Scientist: How does a small protein grip a site that combines an exposed strand, which offers backbone hydrogen bonds, with greasy side chains and scattered charges? The target is type III pantothenate kinase from Synechococcus sp., and the design is a 68-residue minibinder.

The target sequence: MSRLVLAIGNSRWHWGIFSRDQAPQFWDAIAPHQPFSRSDLATFLQAQDPAIVADTPIAIASVVPQQLALLPEDWPQRRLQLRDVPLTNCYPQLGLDRAIALYEAGCQAGWPVLMIDCGTAITINAGDAEGQFAGGAILPGVTLQLRSLAQGTAALPSVEISAEGDRWGMDNQSAIASGVIYGIAGALRGFIEDWRSHHPQRPIYFTGGDGELLAKLLTDLPDIRVEPHLLLHGIDRLAQAMMTDPD

The starting binder: GRDFIVSFRPFKNRDGEYELLVKFLYYDDDDDVKLIELIFPDSIASKSIEEQMKIYQEAFDKYLEENQ

In silico complex, binder last:
Amino acid sequence: MSRLVLAIGNSRWHWGIFSRDQAPQFWDAIAPHQPFSRSDLATFLQAQDPAIVADTPIAIASVVPQQLALLPEDWPQRRLQLRDVPLTNCYPQLGLDRAIALYEAGCQAGWPVLMIDCGTAITINAGDAEGQFAGGAILPGVTLQLRSLAQGTAALPSVEISAEGDRWGMDNQSAIASGVIYGIAGALRGFIEDWRSHHPQRPIYFTGGDGELLAKLLTDLPDIRVEPHLLLHGIDRLAQAMMTDPD
Amino acid sequence: GRDFIVSFRPFKNRDGEYELLVKFLYYDDDDDVKLIELIFPDSIASKSIEEQMKIYQEAFDKYLEENQ
Repeated sequence: MSRLVLAIGNSRWHWGIFSRDQAPQFWDAIAPHQPFSRSDLATFLQAQDPAIVADTPIAIASVVPQQLALLPEDWPQRRLQLRDVPLTNCYPQLGLDRAIALYEAGCQAGWPVLMIDCGTAITINAGDAEGQFAGGAILPGVTLQLRSLAQGTAALPSVEISAEGDRWGMDNQSAIASGVIYGIAGALRGFIEDWRSHHPQRPIYFTGGDGELLAKLLTDLPDIRVEPHLLLHGIDRLAQAMMTDPD
Repeated sequence: GRDFIVSFRPFKNRDGEYELLVKFLYYDDDDDVKLIELIFPDSIASKSIEEQMKIYQEAFDKYLEENQ
């Protein structure tokens, strides 16, 4: 009995398969140029897990609503909305991905909790002791910052990003890498230190594609938890809760 | 080139280094489904979607030419 989950993000699709007897499987995809037929989607999913059948429901959270039309209408789907997340005090425009991932962090570690999603945008998301959204911040992620520098200056060379780079670069490539990576790490440290002044010893979750990279720059801070697929776990939790509560 | 649907995931190789497993799904001239798996540097996943698709398309086209 496999459970399918899909997170439609700004840069890519994130898929997960959950089952009782096996570790979950995760992969990413680029949104297709044309809508999936039912048979194409079945073939695509079966390339990941041959046991998937065409009637396997997909639990979906999307921050790109237009891309929902790329899925076949006749495939069973549960499309999550912000109102489905048991996280209170959310403003209406709060990204569904932020709400779900923060709620999952709180379910795993208890409240209060801080969740940092290191994706295309970096989002910082606070949950208070009552399980309410307590505010956050948004800044450009690693790739967006690199692209911004390329657009604002003469064509820049390809820049390799590493947690081990020199802070004080002696060429344009190392100076760019340093400014981006240590600038983000410094901002995150500032938010984490402020958070911990109000919530000592509470865990901090890192997720998103750059979560592991950025957490390496903060290893001096206690109880940082890197959970790369936090959002997909959250979607699965919510979808299961809805199926077991038919009301 | 020929259209495909692409999926990818990072994995650790035997040396503990991350690489990117990329799967290409396409239909051949007889409408039979085909799957191609290629390995890329993990750094490819950090590029823009436009850049990634150019890299994937070039590798896909080369593979088909070499395996006719």

Colleague: The binder lays its first strand along target D28 to I30, while its sheet covers the target helix bearing F44. All the structures and binding effects discussed here are computed predictions, and none is measured.

Scientist: What happens with V6F in that first strand?

Colleague: Binder V6 touches target I30 and shares a backbone hydrogen bond with it. The candidate ranks lower than the start, which remains the running best. F6 still touches I30, but the hydrogen bond goes, and binder F8 and Y56 lose I30. The ring probably crowds the strand pairing.

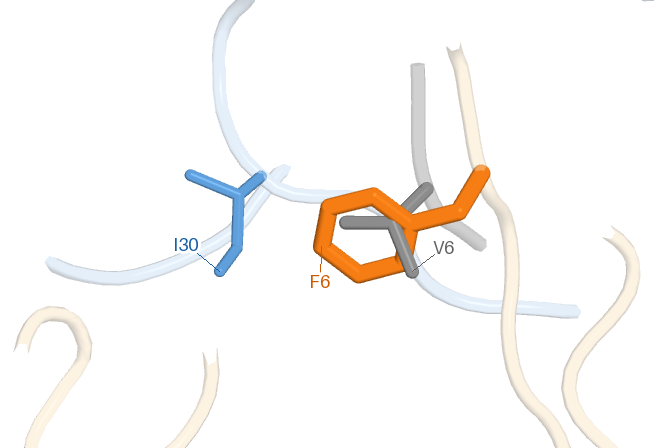
V6F beside target I30, with the old side chain gray, the new one orange and target residues blue. The close-ups each come from a single predicted structure, whose polar contacts are dashed; only those that persist from model to model count as bonds in the text.

Scientist: And S7H, next door?

Colleague: Binder S7 lies against target A29 and F44 and hydrogen-bonds to Q48. Histidine ranks far lower and is dropped. The binder has no reliable predicted placement, so its new contacts cannot be trusted. A likely cause is too little room for a ring.

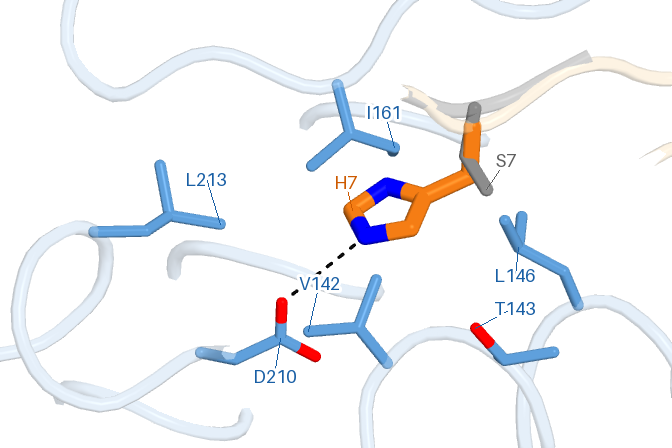
S7H, with the old binder overlaid on the new pose, near target V142, T143, L146, I161, D210 and L213.

Scientist: What about S7R together with A45Q?

Colleague: Besides that serine, this replaces binder A45 in the first helix, whose backbone hydrogen-bonds to target R12. The pair ranks far lower than the start, again with an uncertain placement. Neither mutation is isolated, though crowding at position 7 would fit the histidine result too.

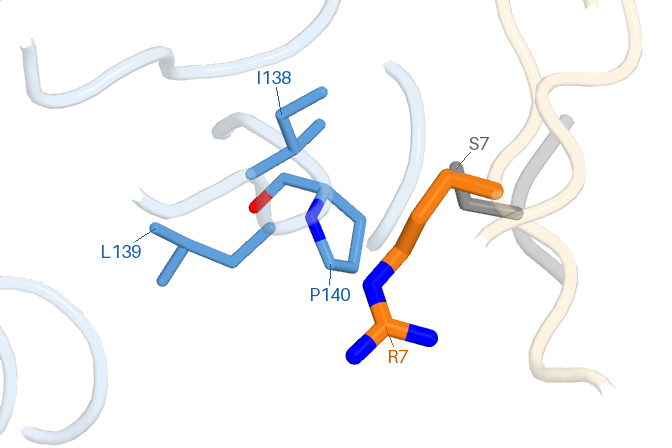
S7R, with the old binder overlaid on the new pose, near target I138, L139 and P140.

Scientist: How do Y18H and K47T fare?

Colleague: Binder Y18, in the second strand, grazes target E212, and binder K47, in a loop, has no lasting partner. The candidate ranks lower, so the start stays. Neither new residue holds onto the target. Contacts even appear elsewhere, such as binder I5 with target P32, so they do not explain the drop.

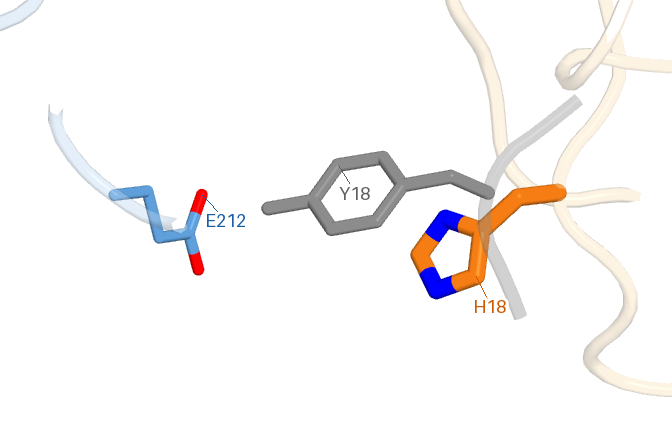
Y18H with target E212.

Scientist: Suppose K47N is paired with I49H?

Colleague: The loop lysine has no steady partner, while binder I49, in the second helix, rests against target S11 and I30. This also ranks lower than the start. N47 stays unengaged, H49 keeps only I30, and binder Y56 loses I30. A polar ring may suit that greasy spot poorly, but the two effects cannot be separated.

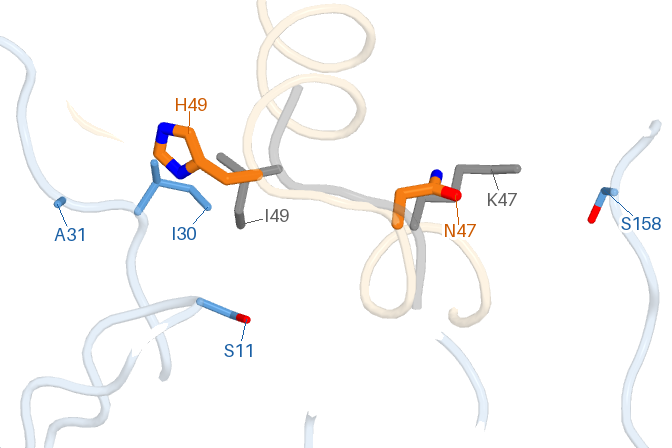
I49H and K47N with target S11, I30, A31 and S158.

Scientist: What do I5F and F8Y do in the first strand?

Colleague: Binder I5 touches target F36 and F44. Binder F8 touches target R12, D28, A29 and I30, pairing its backbone with D28. This candidate ranks higher and becomes the running best. F5 adds target P32 and D40, plausibly filling the aromatic patch more fully. Y8 keeps the backbone pairing, leaves I30 and hydrogen-bonds to R12. Binder Q52 and the K47 backbone also bond to R12, and binder I49 now touches it. Either mutation, or both, could be responsible.

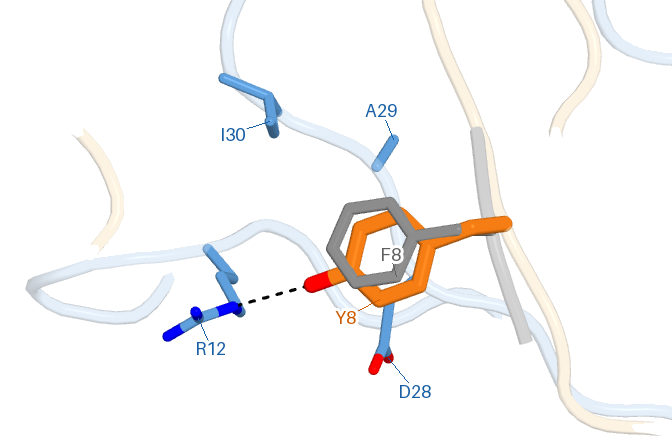
F8Y with target R12, D28, A29 and I30.

Scientist: On that background, what about Y27H and Y56F?

Colleague: Binder Y27, in the second strand, touches and hydrogen-bonds to target D40. Binder Y56, in the second helix, leans on target I30. The pair ranks higher, and both are carried forward. H27 and F56 preserve those contacts, and binder R9 gains a hydrogen bond to target Q25, although the backbones of binder A45 and S46 lose theirs to target R12 and T143. Perhaps histidine suits the acid, or shedding a hydroxyl suits the isoleucine. The credit cannot be divided.

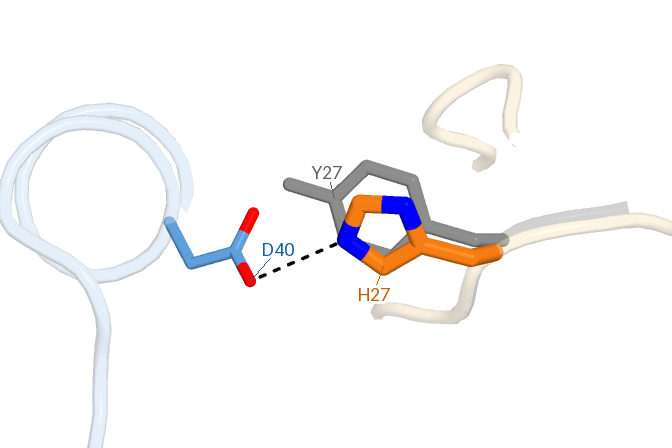
Y27H with target D40.

Scientist: Does K54A change anything?

Colleague: Binder K54, in the second helix, makes no persistent target contact. The candidate ranks about level with the running best, so lysine stays. Alanine is equally unengaged, which probably explains the indifference.

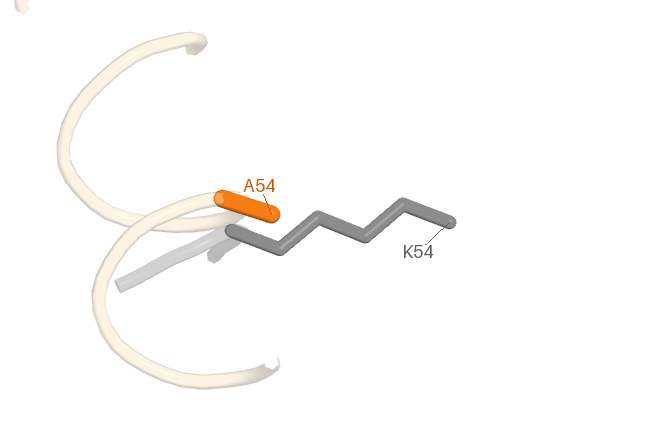
K54A, with no target residue near enough to draw.

Scientist: And L35V in the third strand?

Colleague: Binder L35 sits against target T43 and A47. The ranking hardly moves, and leucine is retained. Valine only brushes those residues, suggesting that close packing there contributes little.

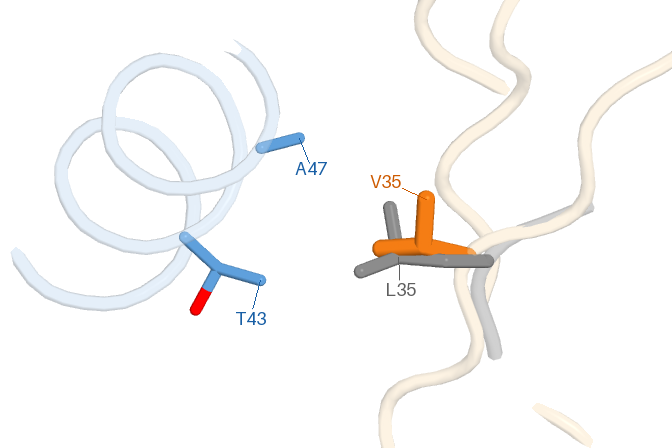
L35V with target T43 and A47.

Scientist: What does S7A do?

Colleague: In the running best, binder S7 touches target F44 and hydrogen-bonds to Q48. Alanine ranks about the same and is not adopted. It keeps F44 and gives up the hydrogen bond. Taken with histidine and arginine, this suggests that small size matters more here than the hydroxyl.

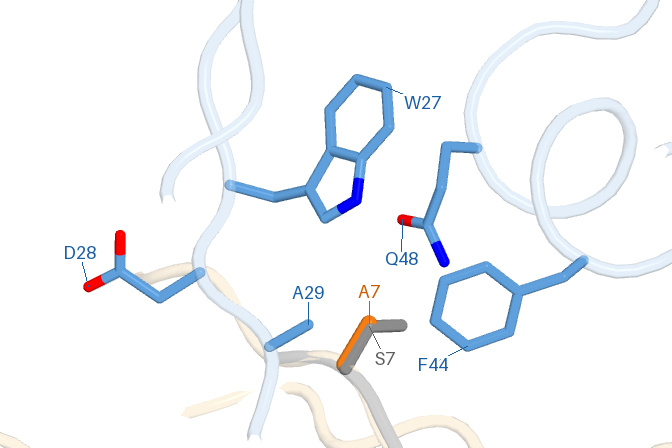
S7A with target W27, D28, A29, F44 and Q48.

Scientist: How about I49A?

Colleague: Binder I49 now lies against target S11 and R12. Alanine ranks slightly higher and joins the running best. It keeps both neighbours, and binder D3 reaches target Q34. However, the hydrogen bonds from binder V6 to target I30 and from binder Y8 to target R12 disappear. A smaller side chain may ease the fit against the target loop, but the contacts do not clearly explain the gain.

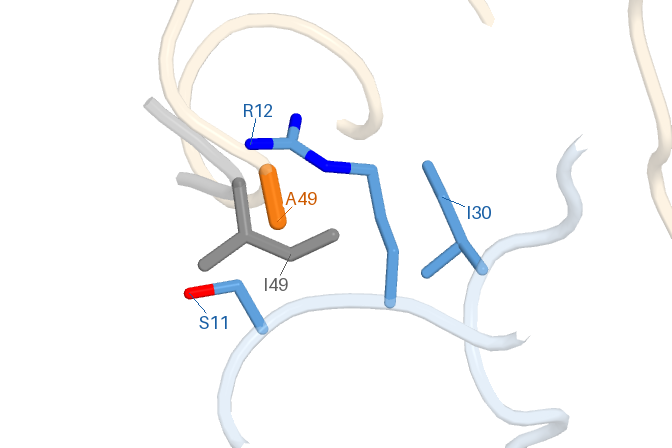
I49A with target S11, R12 and I30.

Scientist: What follows from V33A?

Colleague: Binder V33, in the third strand, only skims target D40 and T43. The rank is essentially unchanged, so valine stays. A33 just reaches D40, consistent with a marginal position. Binder V6 regains its backbone bond and binder K47 forms a salt bridge with target E160, without evident benefit.

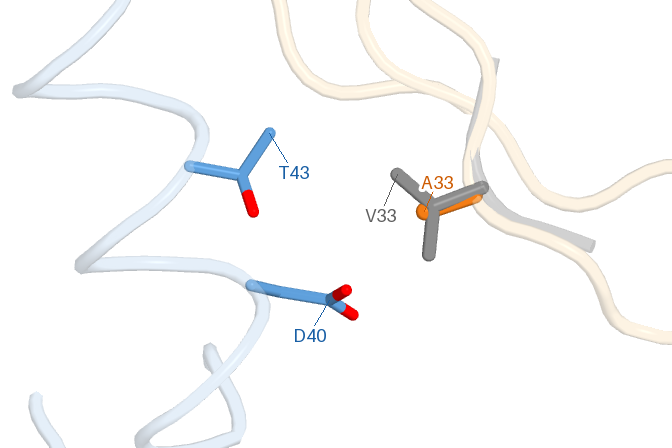
V33A with target D40 and T43.

Scientist: And R2K?

Colleague: Binder R2 sits in a loop with no stable hold on the target. This candidate ranks about level and is not kept. Lysine finds no partner either, and swapping one positive residue for another there probably matters little, despite some shifting of contacts elsewhere.

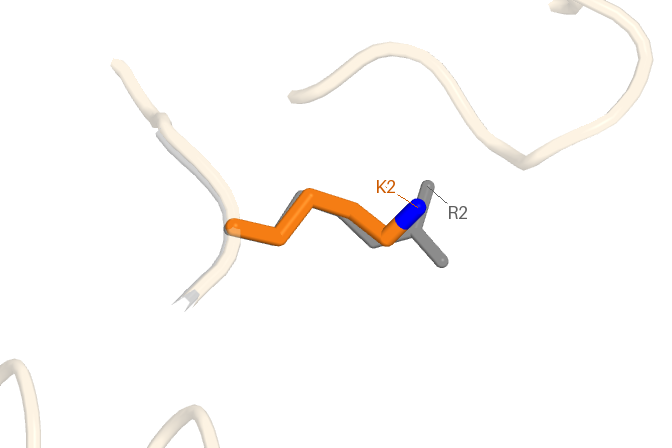
R2K, with no target residue close enough to show.

Scientist: What about A49Y with M53L, both in the second helix?

Colleague: Binder A49 touches target S11 and R12, and binder M53 covers target I30. Together the mutations rank slightly lower, and neither is kept. Y49 meets S11 and I30, while L53 moves to target H33. Binder V6 and Y8 regain their lost hydrogen bonds, but binder F5 loses its contacts with target Q34 and P35. The bulky tyrosine may shift the binder, though replacing methionine could matter as well.

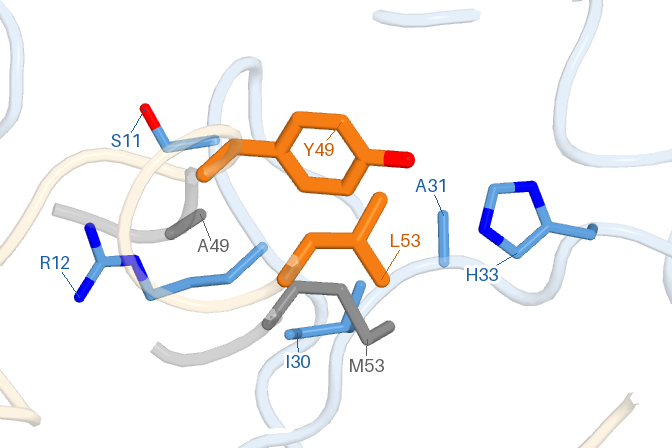
A49Y and M53L with target S11, R12, I30, A31 and H33.

Scientist: Which design stands best overall?

Colleague: The one carrying I5F, F8Y, Y27H, I49A and Y56F. It ranks far higher than the start, and its interface is predicted with confidence.

Its sequence: GRDFFVSYRPFKNRDGEYELLVKFLYHDDDDDVKLIELIFPDSIASKSAEEQMKIFQEAFDKYLEENQ

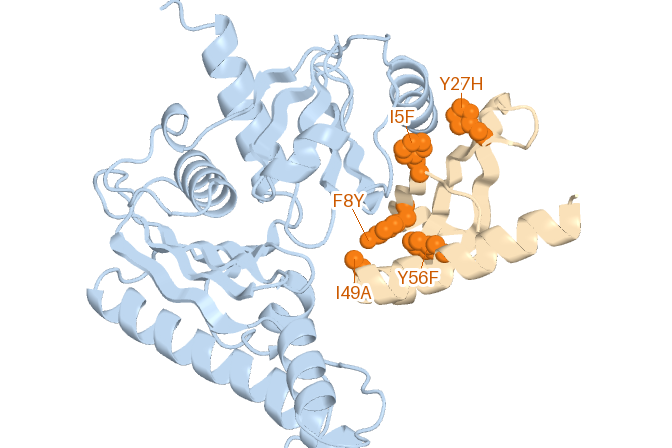
The whole final complex, with the target pale blue, the binder pale orange and side chains that differ from the start as orange spheres.

Scientist: So what does this target want from a binder?

Colleague: The predictions favor a first strand paired with the target backbone at D28. Along it, they favor phenylalanine at binder position 5 against target F36 and F44, together with tyrosine at 8, plus valine at 6 and a small serine or alanine at 7. They also favor histidine at binder position 27, hydrogen-bonding to target D40, together with phenylalanine at 56, which joins binder M53 over target I30. Alanine is slightly preferred at binder position 49, beside target S11 and R12, with binder Q52 and the K47 backbone bonding to that arginine.

The mutations tried at binder positions 2, 33, 35 and 54 make little difference. The clearest things to avoid are bulk at position 7 and phenylalanine at 6. Rings at 49 also look unfavorable, though that evidence comes only from paired mutations.